Mutating a minibinder against an Enterobacteriaceae DNA breaking-rejoining protein

The binder covered a largely nonpolar surface of this DNA breaking-rejoining protein, formed by loops, short strands and an adjoining helix. Nothing was measured experimentally: all structures and binding effects were computational predictions.

Target sequence: MTKEQMTKRLQELAVILGREADISGSKADLEQRLAEWEEEAAGFDGEETGKEEVGNDASGDGMHSEQGLARVRMLKTAHMPACDAVTGKMLMFARASSVVLVNEAAVPALLADGLAEKIRE

Starting binder: SMLRRIRLRIQKRILKRRIDREARRIARENPGDPDFSLNWVPFEGGERMPVMVMPEELAGKRSTRLMMRYMEVREQLRRQ

Here is the predicted structure of the unmutated complex.
Amino acid sequence: MTKEQMTKRLQELAVILGREADISGSKADLEQRLAEWEEEAAGFDGEETGKEEVGNDASGDGMHSEQGLARVRMLKTAHMPACDAVTGKMLMFARASSVVLVNEAAVPALLADGLAEKIRE
Amino acid sequence: SMLRRIRLRIQKRILKRRIDREARRIARENPGDPDFSLNWVPFEGGERMPVMVMPEELAGKRSTRLMMRYMEVREQLRRQ
Repeated sequence: MTKEQMTKRLQELAVILGREADISGSKADLEQRLAEWEEEAAGFDGEETGKEEVGNDASGDGMHSEQGLARVRMLKTAHMPACDAVTGKMLMFARASSVVLVNEAAVPALLADGLAEKIRE
Repeated sequence: SMLRRIRLRIQKRILKRRIDREARRIARENPGDPDFSLNWVPFEGGERMPVMVMPEELAGKRSTRLMMRYMEVREQLRRQ
């Protein structure tokens, strides 16, 4: 990586870690600092705050629309973003044999992997 | 808003790494089930979304929260 690229990356990581970006030093110093900061950012998932209830009742109803959704029947149970075909709620879990709405772009991959099948109507 | 877009891209990359790590952890703890997998499936706008094949009882609050946060960050980027 160039020194410019490392500097930009450190500034990105500084925002994530809540630190000031330290871009001083030689290229070797930046390389070491970048590696250390990337490891810290990768371990950041240990800072879970609050046991907020994470259920199927997501507040994302305004994020999606009817455009670009396709109806499929699940062949296997999958932990994935989907919409319940009946309630319209966003779910993070689609059960085998259930009918869900998924983004049209996802349909070919789901079919190819054997996770879903098209509904004839 | 350039700085906000950069921040959101970093958050999305971090969440992807965490989702990948969580899927590997679940697979390691359940070695008897060959159906465990994680695929990043195409989504709108050329983006991808996570799809984990697993029994429902193994879908934990952590994996659900990570996937929800990933989709939220993606939507914020889409609005930019």

The 80-residue binder had two helices and two strands. Its first strand lay against target Asn103, Ala105, Ala106 and Ala109, while its second strand and second helix enclosed target His79, Met80 and Pro81. Each design was compared with the parent sequence, the best one up to that point.

1. M54L and M67L replaced loop residue Met54, which grazed target Thr77 and His79, and second-helix Met67, which rested on target His79 and Met80. Predicted binding was equivalent to the parent's, so neither was kept. In a shifted pose, both leucines met target His79 and Leu67 reached target Met92, apparently trading one hydrophobic fit for another.

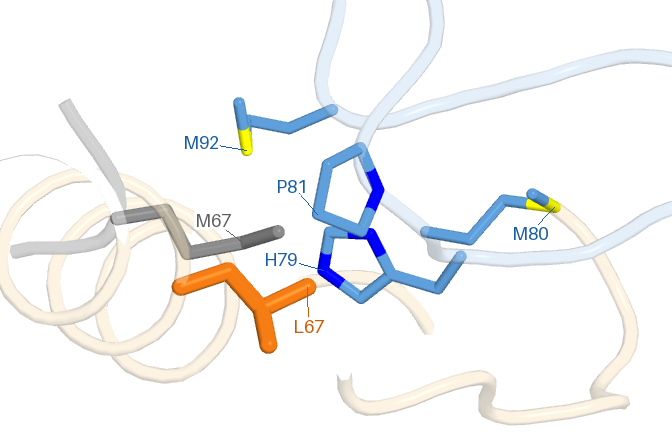
M67L beside target His79, Met80, Pro81 and Met92, with the old side chain gray, the new one orange and target residues blue. Only one of the repeated predictions is pictured each time, with dashes for its possible hydrogen bonds; the text counts only contacts that most of the models share.

2. I10R and K16L changed the first helix, where Ile10 brushed target Arg9, Glu12 and Ile16, and Lys16 had no stable partner. The pair was predicted to be highly beneficial and entered the parent sequence. Arg10 only skimmed target Glu52, and Leu16 made no lasting contact. The benefit may have come from repositioning: binder Met54 gained a backbone hydrogen bond to target Thr77, and binder Met67 reached target Met92.

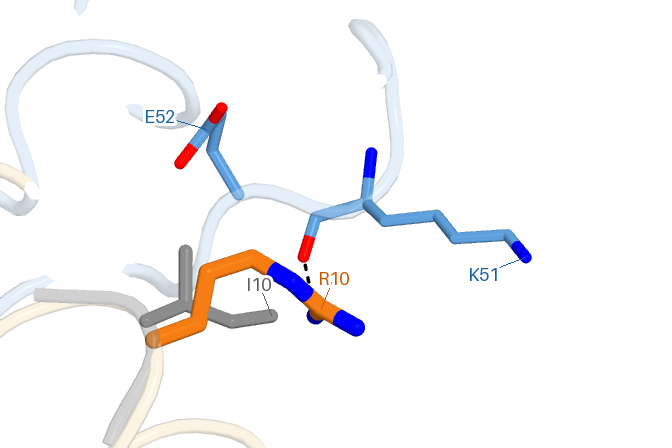
I10R near target Lys51 and Glu52, with the old binder superimposed on the new pose.

3. R17N altered a first-helix arginine without steady contacts, and F43S a first-strand ring lying on target Pro81 and Asn103. Predicted binding went down, and the parent stayed. Asn17 found no partner, Ser43 merely grazed target Asn103 and Ala105, and binder Met67 left target Met92. Losing the aromatic surface was the likelier cause.

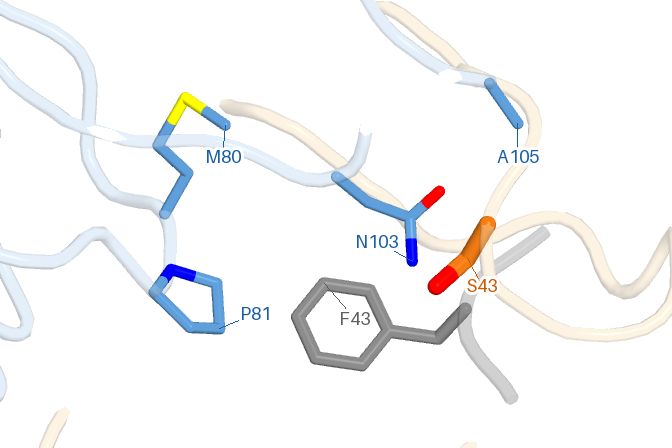
F43S with target Met80, Pro81, Asn103 and Ala105.

4. M52L and V53M lay in the second strand. Met52 held target His79 through packing and a backbone hydrogen bond, and Val53 sat against target Lys76 and Leu115. The variant was predicted to lose affinity and was dropped. Leu52 kept only the hydrogen bond, while Met53 retained both partners. Lost packing, or removal of the strand-favoring valine, could have been responsible.

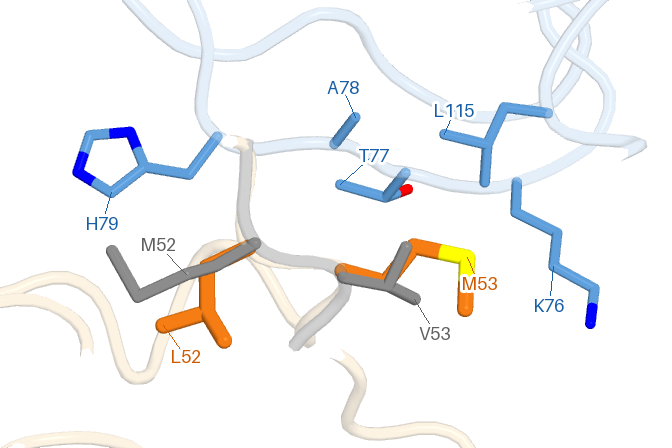
V53M and M52L along target Lys76, Thr77, Ala78, His79 and Leu115.

5. G60P replaced a loop glycine that had no steady target contact. Modelled binding was better than the parent's, and the mutation was carried forward. Pro60 settled against target His79 and Phe93 as the pose shifted. Proline stacks well on aromatic rings and probably also stiffened the loop.

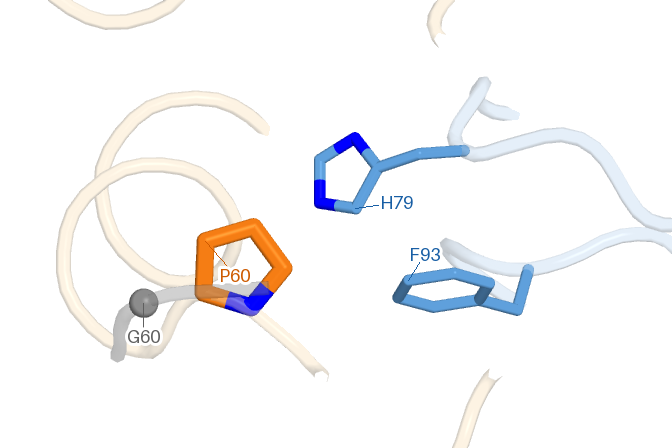
G60P next to target His79 and Phe93.

6. R18L changed a first-helix arginine that packed and formed a salt bridge with target Glu40, while D33N changed a loop residue without a partner. The result was a predicted affinity gain, and both joined the parent sequence. Neither new residue held the target, and the shifted pose also lost salt bridges to target Glu36 and Glu39. The contacts did not explain the gain.

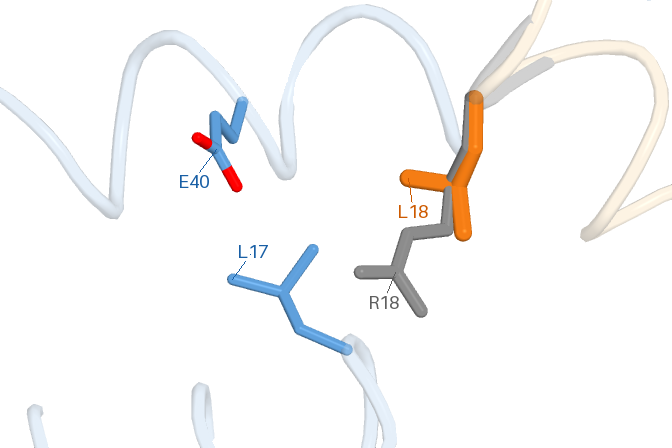
R18L near target Leu17 and Glu40.

7. R24M replaced a first-helix arginine with no persistent target contact. Against the parent, predicted binding was equivalent, and the mutation was left behind. Met24 was equally unengaged, suggesting that this charge mattered little.

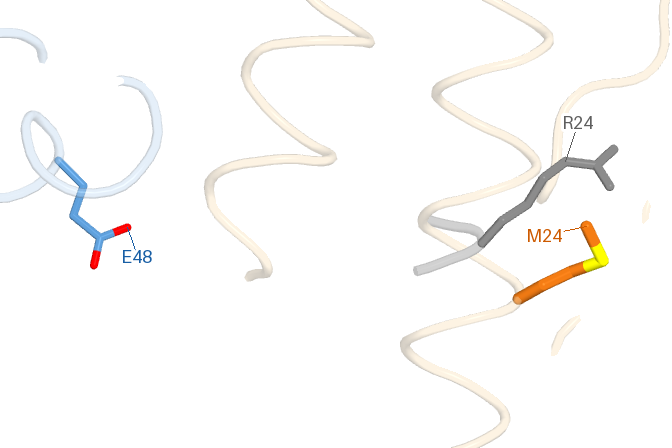
R24M with target Glu48.

8. R21V in the first helix and G45M in a loop altered two residues without steady partners. They were predicted to be inconsequential for binding and were not retained. Neither new side chain engaged the target, so the added hydrophobic surface presumably went unused.

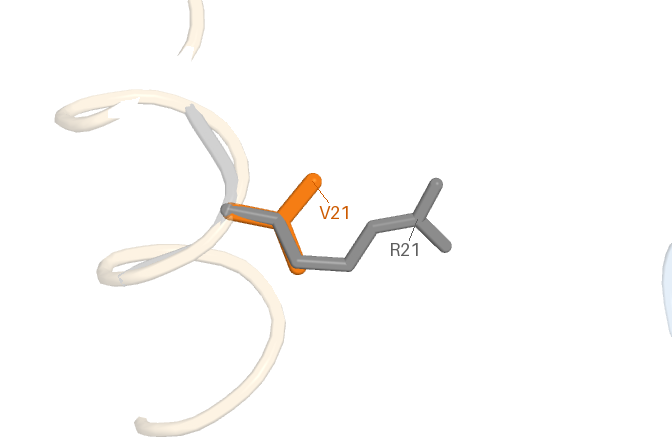
R21V, with no target residue close enough to draw.

9. R21E reversed the charge of unpartnered Arg21, and R78L replaced a second-helix arginine hydrogen-bonded to the backbone of target Asp61. Predicted binding stayed flat, leaving the parent unchanged. Neither replacement made a stable contact, so that hydrogen bond appeared dispensable.

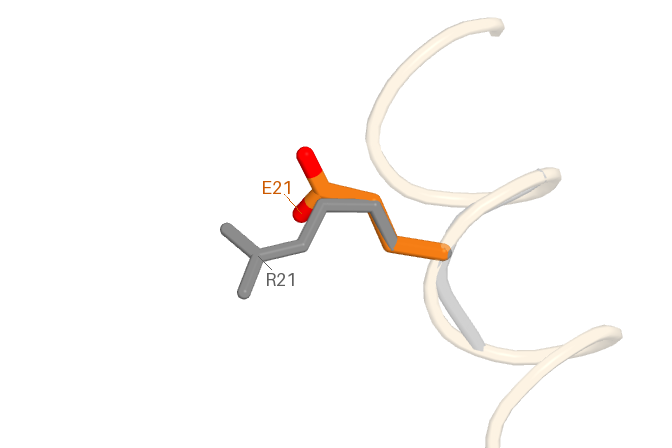
R21E, with no target residue in range.

10. E29K changed an unengaged first-helix residue, and M54L revisited Met54, now packed on target Phe93 and backbone-bonded to target Thr77. The variant was expected to keep the parent's affinity and was not adopted. Lys29 had no partner, and Leu54 only brushed target Thr77, His79 and Phe93. As in the first design, leucine seemed tolerable here.

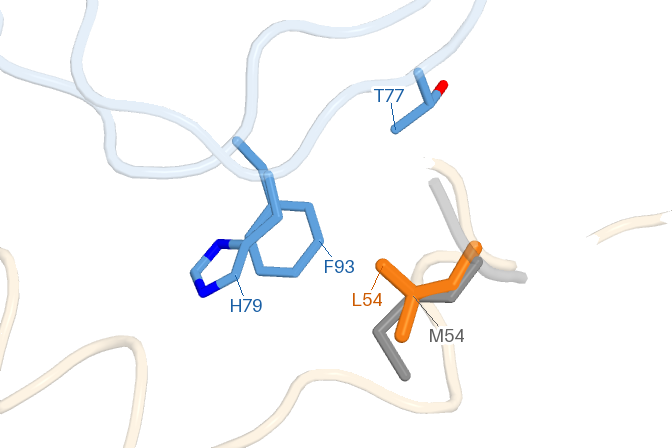
M54L beside target Thr77, His79 and Phe93.

11. I6L exchanged a first-helix isoleucine, free of steady target contacts, for its isomer. Computed binding was on par with that of the parent, which was retained. Leu6 also stayed clear, as might be expected for so conservative a swap.

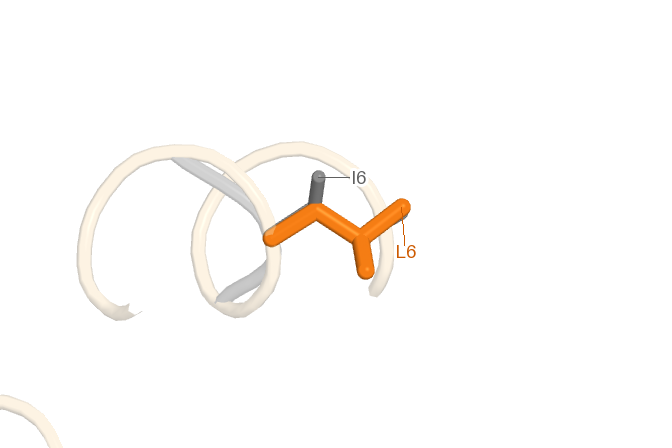
I6L, with no target residue nearby.

12. M49P replaced a second-strand methionine resting on target Pro81, and R74T a second-helix arginine that grazed target Asn103. A large affinity loss was predicted, and both were discarded. Pro49 still met target Pro81 and Thr74 skimmed target Asp61, but the pose moved, separating binder Phe43 from target Pro81 and binder Val41 from target Leu110. Proline lacks a backbone NH and may have distorted the strand, though threonine is also a poor helix former.

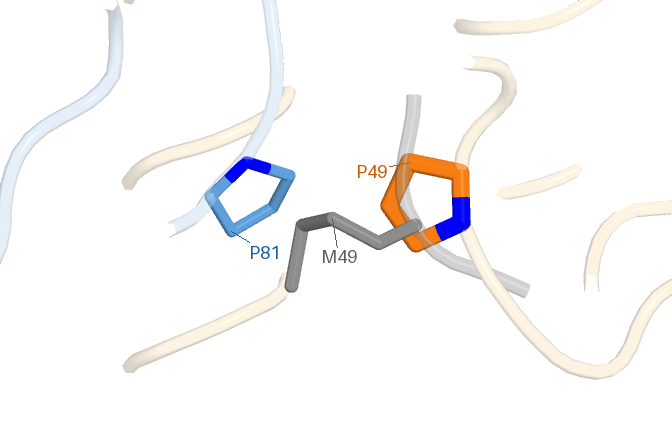
M49P against target Pro81.

13. L18R, D20L and R21N changed first-helix residues without stable contacts, while E56Q neutralized a loop glutamate that packed on target Phe93 and formed a salt bridge with target Arg95. Predicted binding was far worse than the parent's, and none was kept. Gln56 retained the packing but lost the salt bridge, a plausible cost. Arg18 engaged target Glu39 and Glu40 in a shifted pose, perhaps undoing part of the sixth design's gain.

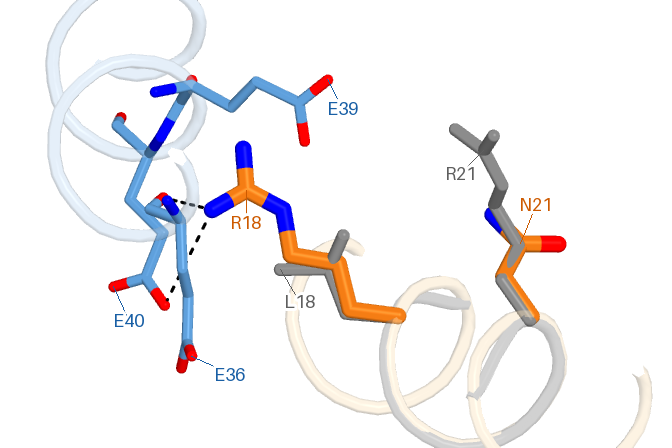
L18R and R21N near target Glu36, Glu39 and Glu40.

14. R9E and R25K replaced two first-helix arginines that had no lasting partners. Their predicted effect on binding was negligible, so the parent stood. Both new residues remained unengaged, which probably explained why even a charge reversal was tolerated.

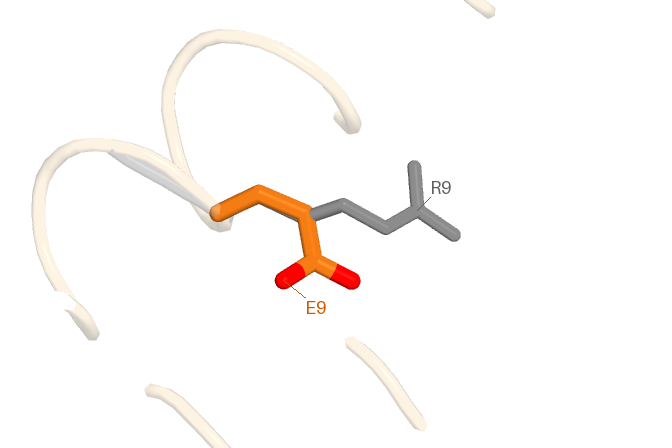
R9E, with no target residue close enough to show.

15. R24K changed unpartnered Arg24, and R78Q again replaced the arginine bonded to the backbone of target Asp61. Predicted binding was flat, and neither was carried forward. Neither new side chain held the target, further suggesting that the bond contributed little.

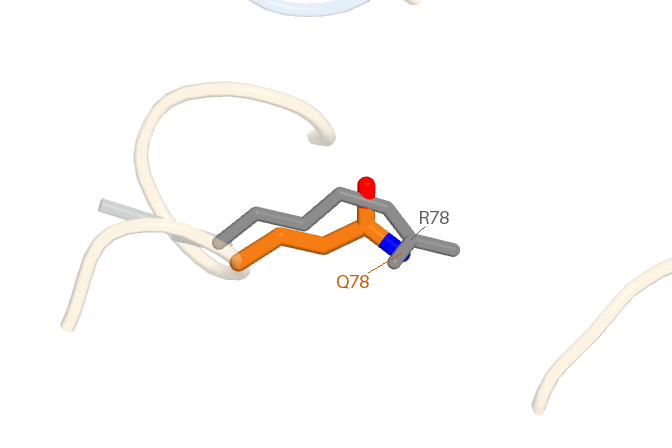
R78Q, with no target residue in range.

16. P42V, P50V, P60M and R78E replaced three prolines and Arg78, the partner of target Asp61. In the strands, Pro42 was backbone-bonded to target Ala106 and Pro50 grazed target His79, while in the loop Pro60 lay on target His79 and Phe93. The variant was predicted to lose much affinity and was dropped. The valines preserved their predecessors' contacts, but Met60 only brushed target His79 and Glu78 had no partner. Binder Phe43 and Met67 also lost target Pro81 and Met92, respectively. Removing Pro60 was a likely contributor, although it was not tested alone.

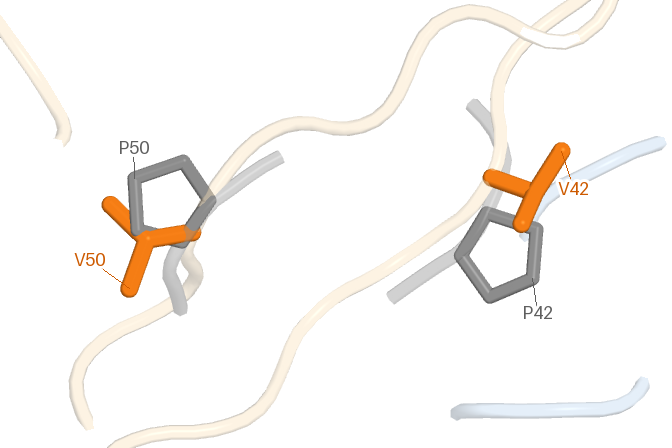
P42V and P50V, with no target residue close enough to draw.

17. S37A and E44D in the first strand, P55S in a loop and R74L in the second helix came together. Ser37 had no steady partner, Glu44 and Arg74 grazed target Asn103, and Pro55 grazed target Phe93. Modelled binding was better than the parent's, and all four were kept. Asp44 and Ser55 preserved those light contacts, Ala37 and Leu74 had none, and binder Glu56 added packing on target Arg95. These small changes did not clearly explain the gain.

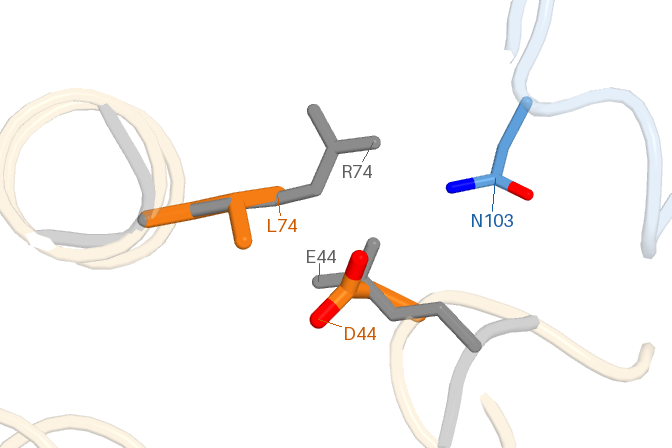
E44D and R74L near target Asn103.

This last design was the best overall, with far stronger predicted binding than the start. It carried I10R, K16L, R18L, D33N, S37A, E44D, P55S, G60P and R74L.

Final binder: SMLRRIRLRRQKRILLRLIDREARRIARENPGNPDFALNWVPFDGGERMPVMVMSEELAPKRSTRLMMRYMEVLEQLRRQ

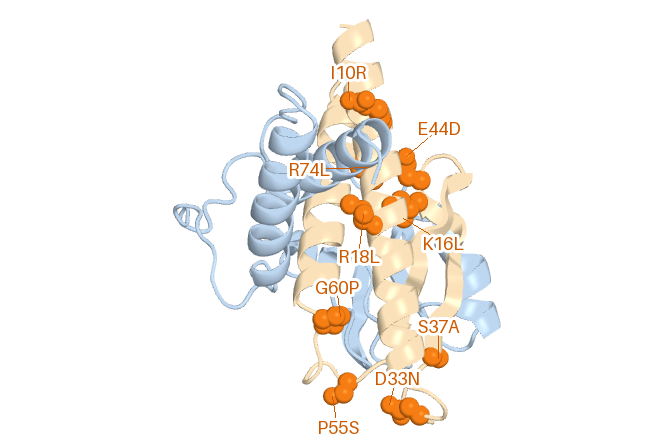
The final complex, with the target pale blue, the binder pale orange and mutated side chains as orange spheres.

The predictions favored a hydrophobic clasp around target His79, Met80, Pro81 and Met92, supplied by binder Phe43, Met49, Val51, Met52, Met67, Met68 and Met71. Binder Val41 covered target Ala106 and Ala109, and binder Val53 fitted against target Lys76 and Leu115. Backbone hydrogen bonds joined binder positions 42, 52 and 54 to target Ala106, His79 and Thr77, respectively. The clearest single preference was proline at binder position 60, against target His79 and Phe93. An acidic residue at binder position 56, facing target Arg95, also seemed worth keeping.

The first helix tolerated many charge changes, but its placement varied: in the final model, binder Leu18 lay on target Glu12 and Ile16. Arginine at that position was not favored, despite its polar contacts. The predictions also argued against shrinking binder Phe43, putting proline at position 49, swapping Met52 and Val53 together, neutralizing Glu56 or removing Pro60, although each warning came from a design with several mutations.